# Point mutations in a nanobody against a Flavobacteriales MazG-like protein

Target, an NTP pyrophosphohydrolase MazG-like domain-containing protein from Flavobacteriales (possibly one domain of it): MDKLISNVKTWASDKNLLKEENIHAQMLKVLEEVGETAGAILKKKDQEIIDGLGDSFVTLIILCYQLNLEPKDCLQKAWNEIKNRKGKTVNGTFIREE

Starting nanobody (VHH): QVQLVESGGGSVQAGGSLRLSCAASGSISSFARMGWYRQAPGKQRELVAAIFRDGVADYADFVKGRFTISRDNAKNTVYLQMNSLKPEDTAVYYCKASGPYDASRGGGEAYWGQGTQVTVSS

Here is the predicted structure of the unmutated complex.
């Protein structure tokens, strides 16, 4: 994982995609890739689902670096929050206990 | 308190070279990204180059391989080697140091130098 994230960072830098000014446009790209993935799921297009999930990761990694954040630290913070979260699953959705 | 001290600006003829330096000092120990912006009269400030702590660098399209950014993490100093300078490179060059985004502190910390003039005559 760390090497893949590093490769994405280097690739995005080579393409001039890591500029701090690009945050809003990058967030739109994140939404685009997530939306394409949702469409692929609804249409049962297996390869497009795999591609869309990967592209969603790439667009989020780029956004992290535009914000001067390490993607691993973002994920670690989220994991620390959820690892002890209590709740139950109802109809396939986790409903957290407040 | 953080201070950015720029040096290396000046006047050169077209085709010449300059090397800019920017040292960060003060109570902040490190920055995620350091870089250079420029502003010509009547124009908006624009990115020239930026570099992360690991040496990954980002350049504006207009650089076209003429400029090279580098970083010395031990000295909190960033350098911009400017070669093959053109009259359109004439601008005030500003050093920027950026910290990670932190919503509790009102977003990412960003510090700017006072600027150094670069003038390229034809």
């Amino acid at each position: 994982m760390d090497k893949l994230i590093s490769n994405v960072k280097t690739w995005a830098s080579d393409k001039n995609l890591l500029k701090e000014e690009n945050i809003h446009a990058q967030m739109l790209k994140v939404l685009e890739e997530v939306g394409e993935t949702a469409g692929a799921i609804l249409k049962k297009k297996d390869q497009e689902i795999i591609d869309g999930l990967g592209d969603s990761f790439v667009t989020l990694i780029i956004l992290c670096y535009q914000l001067n954040l390490e993607p691993k630290d973002c994920l670690q913070k989220a994991w620390n929050e959820i690892k002890n979260r209590k709740g139950k699953t109802v109809n396939g959705t986790f409903i957290r206990e407040e | 308190q953080v201070q950015l001290v720029e040096s290396g600006g000046g006047s050169v003829q077209a085709g010449g070279s300059l090397r800019l330096s920017c040292a960060a000092s003060g109570s902040i120990s490190s920055f995620a990204r350091m870089g250079w912006y420029r502003q010509a009269p009547g124009k908006q400030r624009e990115l020239v180059a930026a570099i992360f702590r690991d040496g990954v660098a980002d350049y504006a399209d207009f650089v076209k391989g003429r400029f090279t950014i580098s970083r010395d993490n031990a000295k909190n100093t960033v350098y911009l080697q400017m070669n093959s300078l053109k009259p359109e490179d004439t601008a005030v060059y500003y050093c920027k140091a950026s910290g990670p985004y932190d919503a509790s502190r009102g977003g990412g910390e960003a510090y700017w130098g006072q600027g150094t003039q670069v003038t390229v005559s034809s």

The site comprises two stretches of the target. One runs from helical residues K9 to D14 into a loop spanning N16 to E21. The other contains helical residues Y65 to L67 and loop residues N68 and L69. The nanobody's CDR2 and nearby framework lie mainly along the first stretch, while CDR1 and CDR3 meet target E20 and the second.

All structures and effects on binding described here are computed by a predictive model, not measured at the bench. Numbering is sequential along each chain and follows no antibody scheme. Each trial mutates the current lead, meaning the best design so far, and is compared with it.

## 1. V56Y

Binder V56, in CDR2, rests against target K9. Replacing it with tyrosine is predicted to be strongly deleterious. The variant has no reliable binding pose, so its contacts cannot be read, but the aromatic ring may be too large for the space beside the target helix.

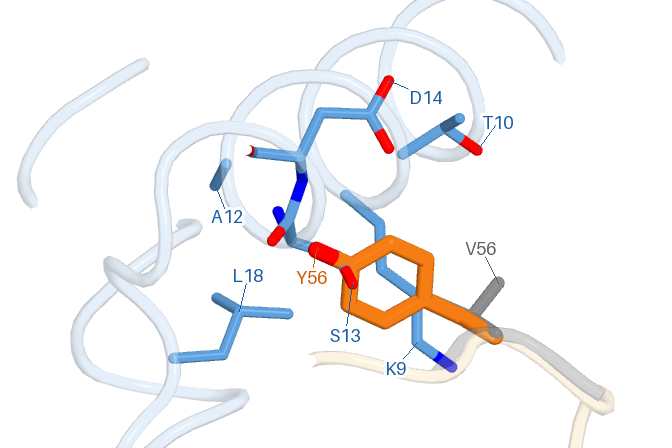
V56Y laid onto the earlier design's pose near target K9, T10, S13 and L18, with the old side chain gray, the new one orange and target residues blue. The close-ups each come from a single predicted structure, whose polar contacts are dashed; only those that persist from model to model count as bonds in the text.

## 2. P100M

Binder P100, in CDR3, only grazes target L67, N68 and L69. The methionine variant is expected to be a much weaker binder and cannot be placed on the target with confidence. Because proline contributes so little direct contact, its likely role is to restrict the backbone and position the neighbouring binder residue Y101.

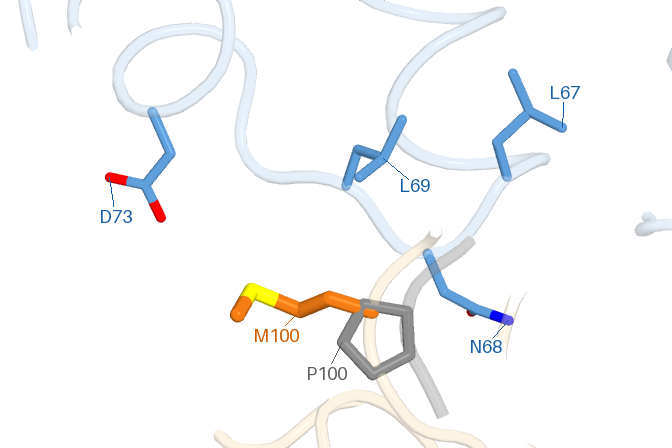
P100M with target L67, N68, L69 and D73.

## 3. A32Y

In CDR1, binder A32 sits against target N68. Tyrosine here is predicted to be deleterious. No dependable pose emerges, and a plausible explanation is that a gap suited to a methyl group cannot accept a phenol ring.

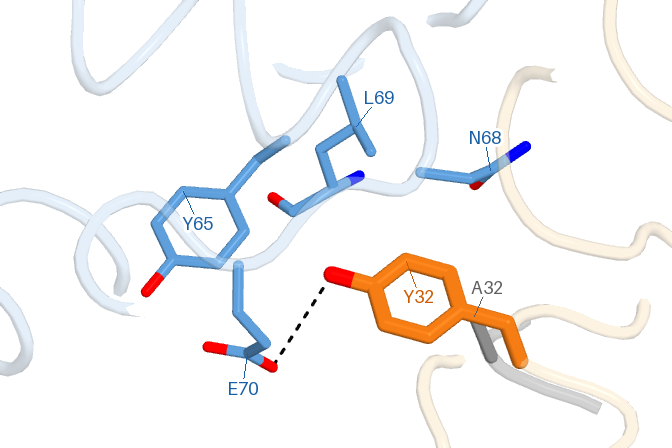
A32Y with target Y65, N68, L69 and E70.

## 4. V56I

This trial returns to binder V56 and its contact with target K9, substituting isoleucine. The mutation is predicted to be neutral and is not carried forward. I56 lies against K9 just as valine does. Taken with the tyrosine result, this suggests that a compact, branched aliphatic group suits the hydrocarbon part of the lysine, with room for one extra carbon but no reward for it.

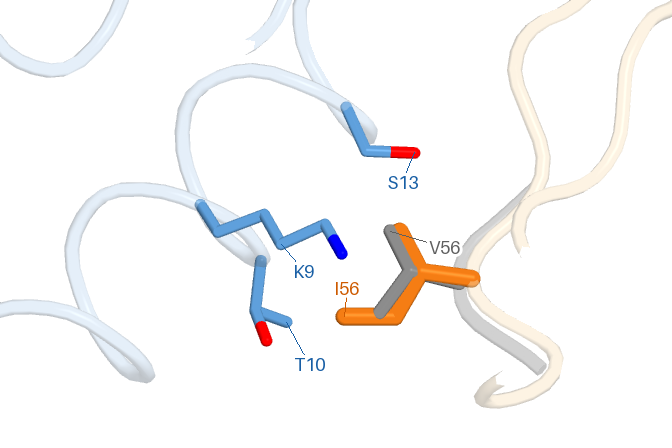
V56I with target K9, T10 and S13.

## 5. S98G

Binder S98, in CDR3, forms a hydrogen bond with target E20. With glycine in its place, the design is expected to be a far weaker binder, and its position on the target becomes uncertain. Glycine both removes the hydroxyl and frees the backbone, so this trial alone cannot separate a lost bond from a loosened loop.

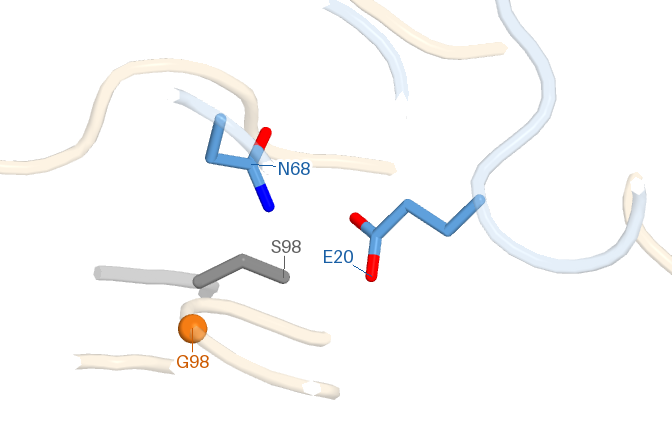
S98G laid onto the earlier design's pose, with target E20 and N68.

## 6. R33K

Binder R33, in CDR1, forms a salt bridge with target E20 and hydrogen bonds with N68 and the backbone of L18 and Y65, while also lying against E20 and N68. The change to lysine is predicted to be deleterious, and the starting design remains the current lead. The variant yields no trustworthy pose. Lysine keeps the positive charge, but its single amine probably cannot link both stretches of the site as the broad guanidinium group of arginine does.

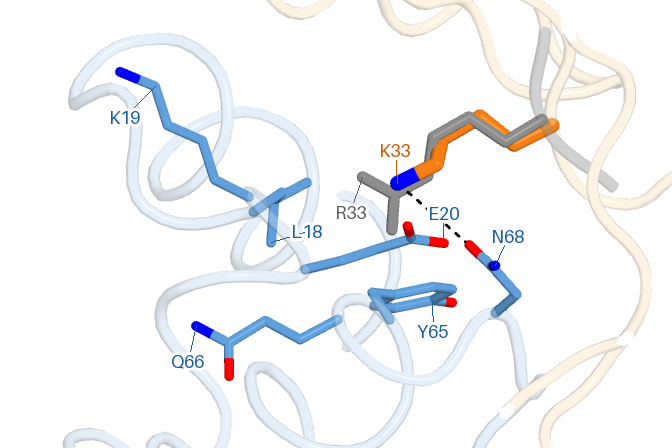
R33K with target L18, E20, Y65 and N68.

## 7. Y59V

Binder Y59, in CDR2, hydrogen bonds to target N16 through its backbone. Valine at this position is predicted to be beneficial, and the variant becomes the current lead.

V59 keeps the backbone bond, and the differences appear at other binder residues. D58 gains a hydrogen bond to target N16 and another from its own backbone to target S13. Framework K64 gains one to the backbone of target D14, while framework D61 loses its bond to N16. The smaller, β-branched side chain may therefore act indirectly, letting this part of the nanobody settle differently against the target.

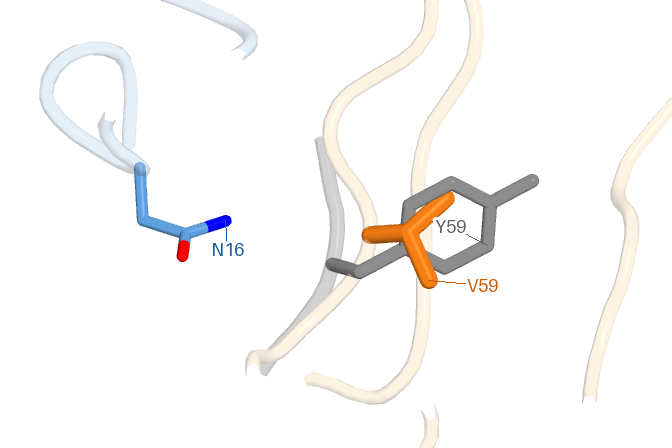
Y59V with target N16.

## 8. G99S

Binder G99, in CDR3, makes only marginal contact with target N68. The serine variant is expected to be a weaker binder than the current lead. S99 has the same faint contact with N68, so the interface contacts do not explain the loss.

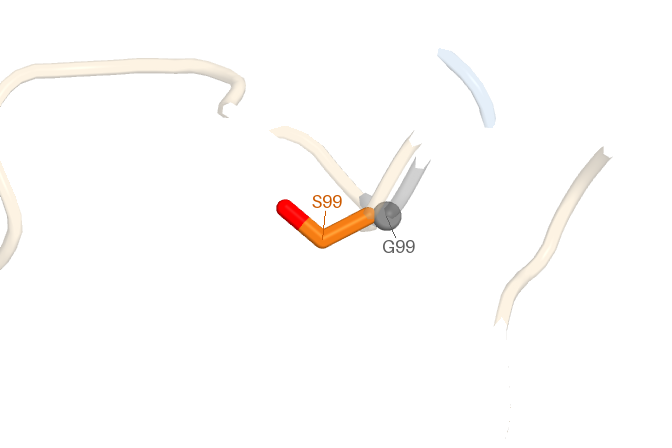
G99S, with no target residue close enough to be drawn.

## 9. S98A

Binder S98, the hydrogen bond partner of target E20, is now changed to alanine. The mutation is predicted to be strongly deleterious and leaves no well-defined complex. Alanine removes the hydroxyl without adding the flexibility of glycine. Since both substitutions fare badly, the hydroxyl's bond to the E20 carboxylate is probably what matters here.

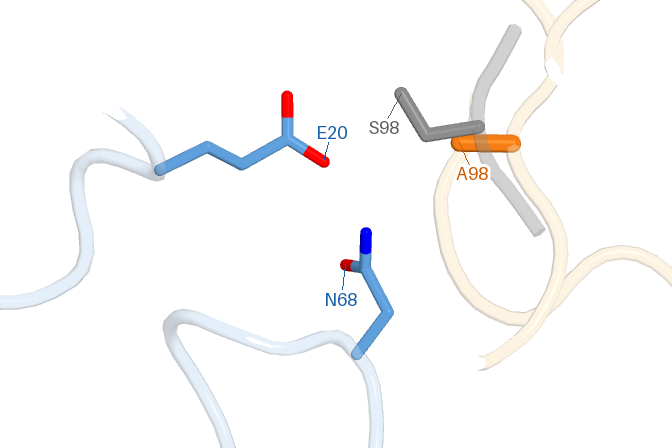
S98A with target E20 and N68.

## 10. R33K

Lysine again replaces binder R33, which connects target L18, E20, Y65 and N68, this time in the design carrying Y59V. The result is expected to be a much weaker binder than the current lead. Once more the pose is unreliable. A loss in both backgrounds supports the inference that this position depends on the shape and multiple hydrogen bond donors of arginine as well as its charge.

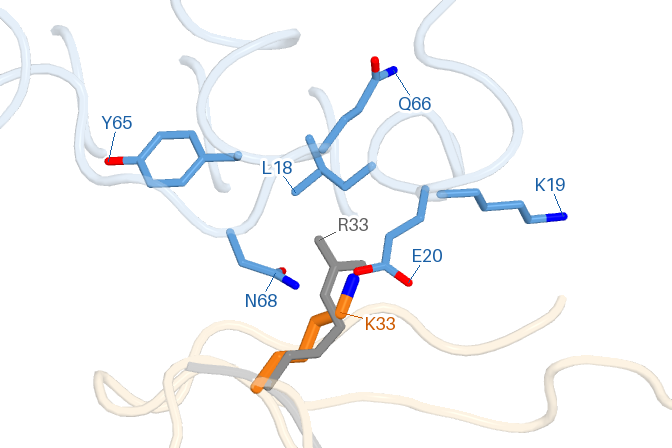
R33K with target L18, K19, E20, Y65, Q66 and N68.

## 11. A32G

Glycine removes the methyl group of binder A32, the residue that rests on target N68. This is predicted to be strongly deleterious, with no convincing placement of the nanobody. The cause may be lost packing, or a more mobile CDR1 backbone immediately beside R33. With tyrosine also disfavoured, the position appears to call for a side chain that is present but small.

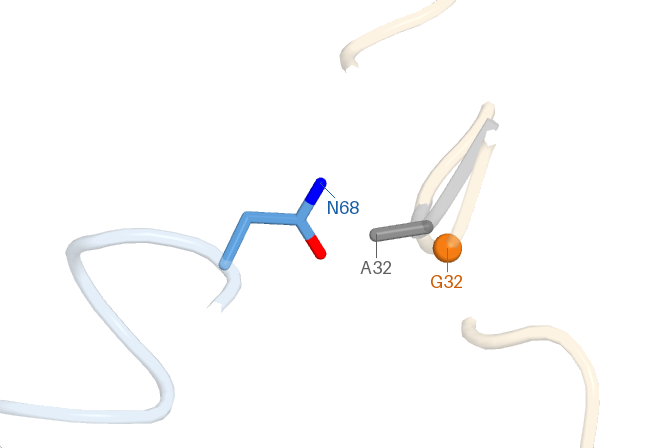
A32G with target N68.

## 12. Y101M

Binder Y101, in CDR3, lies against target L67 and L69 and shares a backbone-to-backbone hydrogen bond with L67. With methionine, the nanobody is expected to be a far weaker binder, and no new contacts can be assigned with confidence. Methionine is hydrophobic and could in principle make the same backbone bond. The loss therefore suggests that a broad, rigid ring covers the two leucines better than a flexible chain.

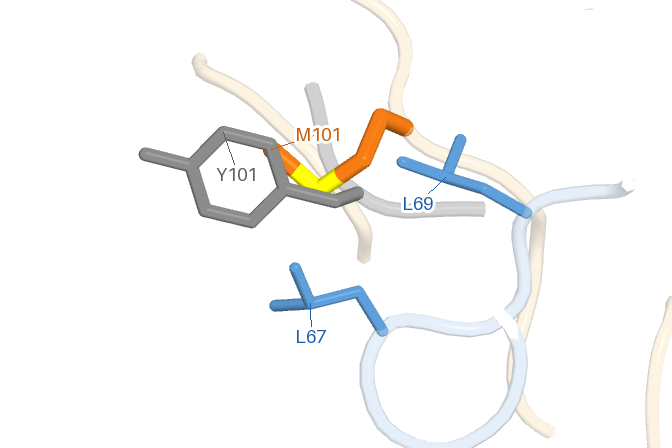
Y101M with target L67 and L69.

## 13. D58E

In the current lead, binder D58 of CDR2 hydrogen bonds to target N16 and, through its own backbone, to S13. Lengthening it to glutamate is predicted to be beneficial, making Y59V+D58E the current lead.

E58 fits against target S13, N16 and L18 and forms hydrogen bonds with the backbone of L17, L18 and K19. Binder D61 also recovers its bond to N16. The charge is unchanged, so the gain probably comes from reach: the extra methylene adds packing surface and brings the carboxylate up to the backbone amides of the target loop.

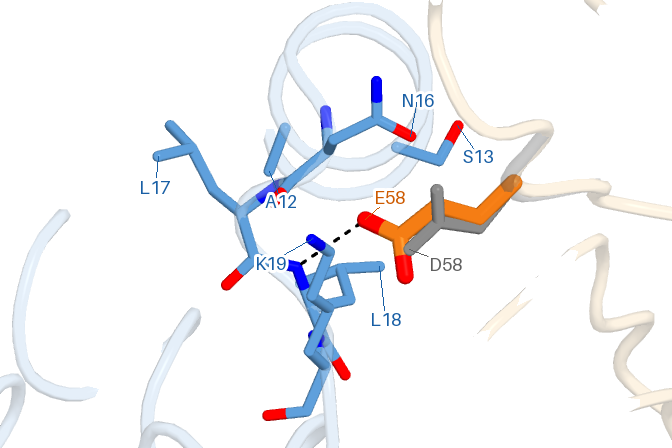
D58E with target S13, N16, L17, L18 and K19.

## 14. F52I

Binder F52, in CDR2, nestles among target K9, L18 and Y65, touching both stretches of the site. Isoleucine is predicted to be strongly deleterious, and the variant adopts no credible pose. Hydrophobicity alone seems insufficient, as the shorter, branched side chain probably cannot span these residues the way a flat phenyl ring does.

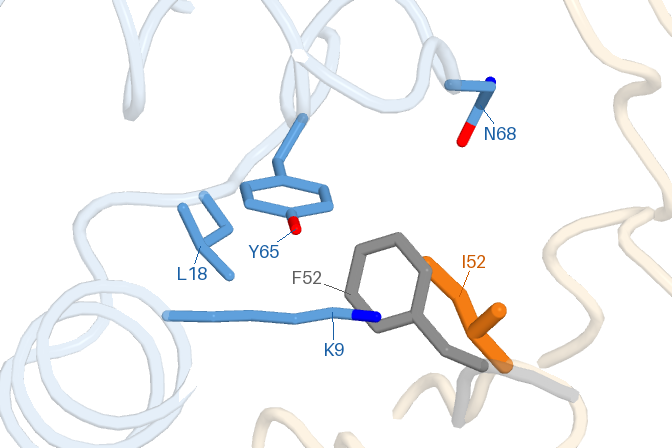
F52I laid onto the earlier design's pose, with target K9, L18, Y65 and N68.

## 15. A57N

Binder A57, in CDR2, uses its backbone to hydrogen bond with target S13. Asparagine is predicted to be neutral, and the current lead keeps alanine. N57 only brushes S13, and the bond is no longer seen. Either that bond contributes little, or its loss is offset in a way the contacts do not reveal.

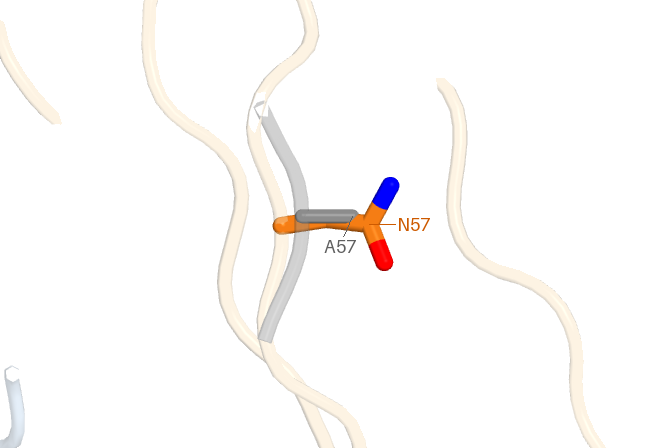
A57N, with no target residue near enough to be shown.

## 16. E58L

Leucine replaces binder E58, which contacts target S13, N16 and L18 and hydrogen bonds to the backbone of L17 to K19. The mutation is predicted to be neutral, so glutamate stays.

L58 lies against target S13, L18 and K19 and bonds to S13 through its own backbone. It has no carboxylate, so a negative charge appears dispensable here. Glutamate and leucine both press against S13 and L18, which aspartate does not. Filling this space may be their shared advantage, with the nonpolar contact of leucine making up for the missing side-chain hydrogen bonds.

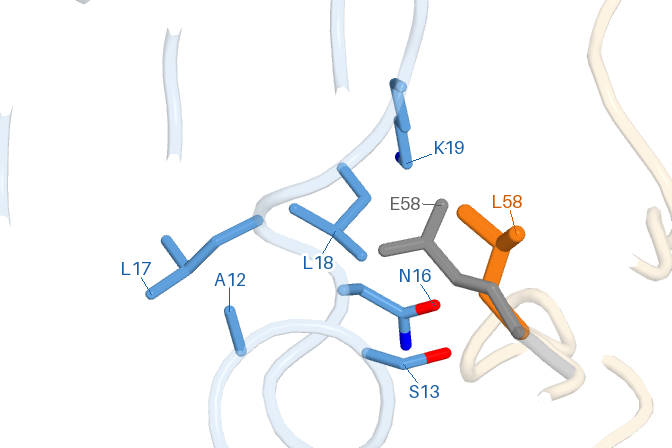
E58L with target S13, N16, L17, L18 and K19.

## 17. G99L

Binder G99, at the fringe of the interface near target N68, is now changed to leucine. This variant is expected to be a stronger binder and becomes the current lead. L99 still has only glancing contact with N68, so the contacts do not account for the gain. Simply replacing a flexible glycine is unlikely to be the reason, because serine has the opposite effect. Leucine might support the CDR3 conformation in a way serine cannot, but that is conjecture.

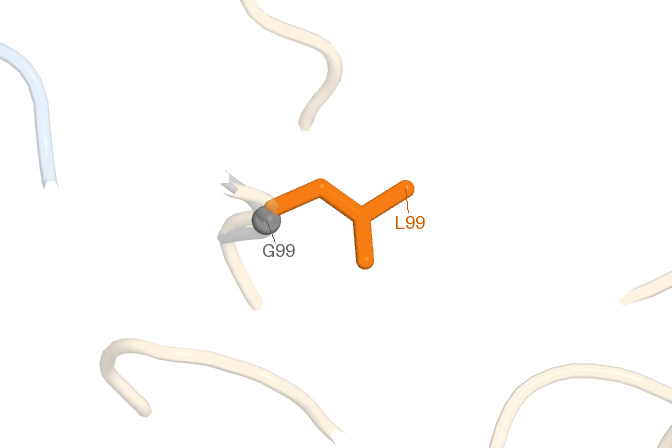
G99L, with no target residue close enough to appear.

## Final design

The best design overall carries D58E+Y59V+G99L. It is expected to be a much stronger binder than the starting nanobody, although its modelled interface is only moderately confident. In this complex, binder E58 retains hydrogen bonds to the backbone of target L17 and L18, but not K19.

Final sequence: QVQLVESGGGSVQAGGSLRLSCAASGSISSFARMGWYRQAPGKQRELVAAIFRDGVAEVADFVKGRFTISRDNAKNTVYLQMNSLKPEDTAVYYCKASLPYDASRGGGEAYWGQGTQVTVSS

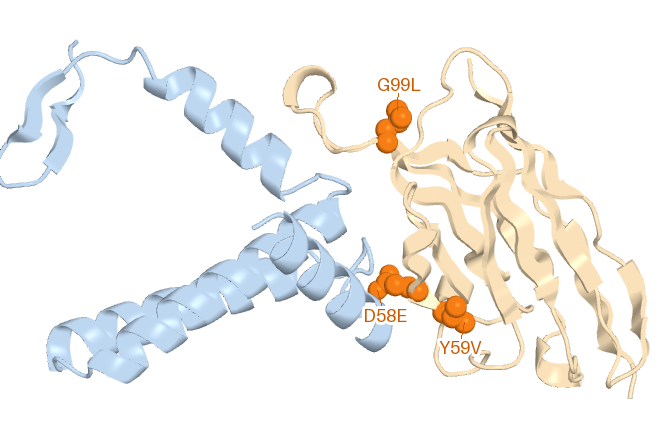
The whole final complex, with the target pale blue, the binder pale orange and the side chains that differ from the start (E58, V59 and L99) as orange spheres.

## What this target wants from a binder

The predictions favour a precise polar arrangement around target E20. Arginine at binder position 33 pairs with that carboxylate while reaching target N68 and the backbone of L18 and Y65, and serine at 98 adds a hydroxyl. Aromatic rings are favoured at two other places, with binder F52 against target K9, L18 and Y65, and binder Y101 over target L67 and L69. Compact side chains suit the close contacts: alanine at 32 beside target N68, and valine or isoleucine at 56 beside target K9. The salt bridges from binder D54 to target K9 and from binder K96 to target E20 persist in the final model, but their importance is untested.

The predicted gains lie around this core. Position 58 favours a side chain that fills the space by target S13 and L18, with glutamate and leucine about equal. Valine is preferred to tyrosine at 59, and leucine to glycine or serine at 99, although neither adds a direct contact of its own.

The predictions argue against lysine at 33, removing the hydroxyl at 98, and exchanging the rings at 52 and 101 for isoleucine and methionine, respectively. They also disfavour tyrosine at 32 or 56, glycine at 32, and methionine in place of P100. At the core of this site, matching the charge or hydrophobicity of a residue appears insufficient unless its shape is also kept.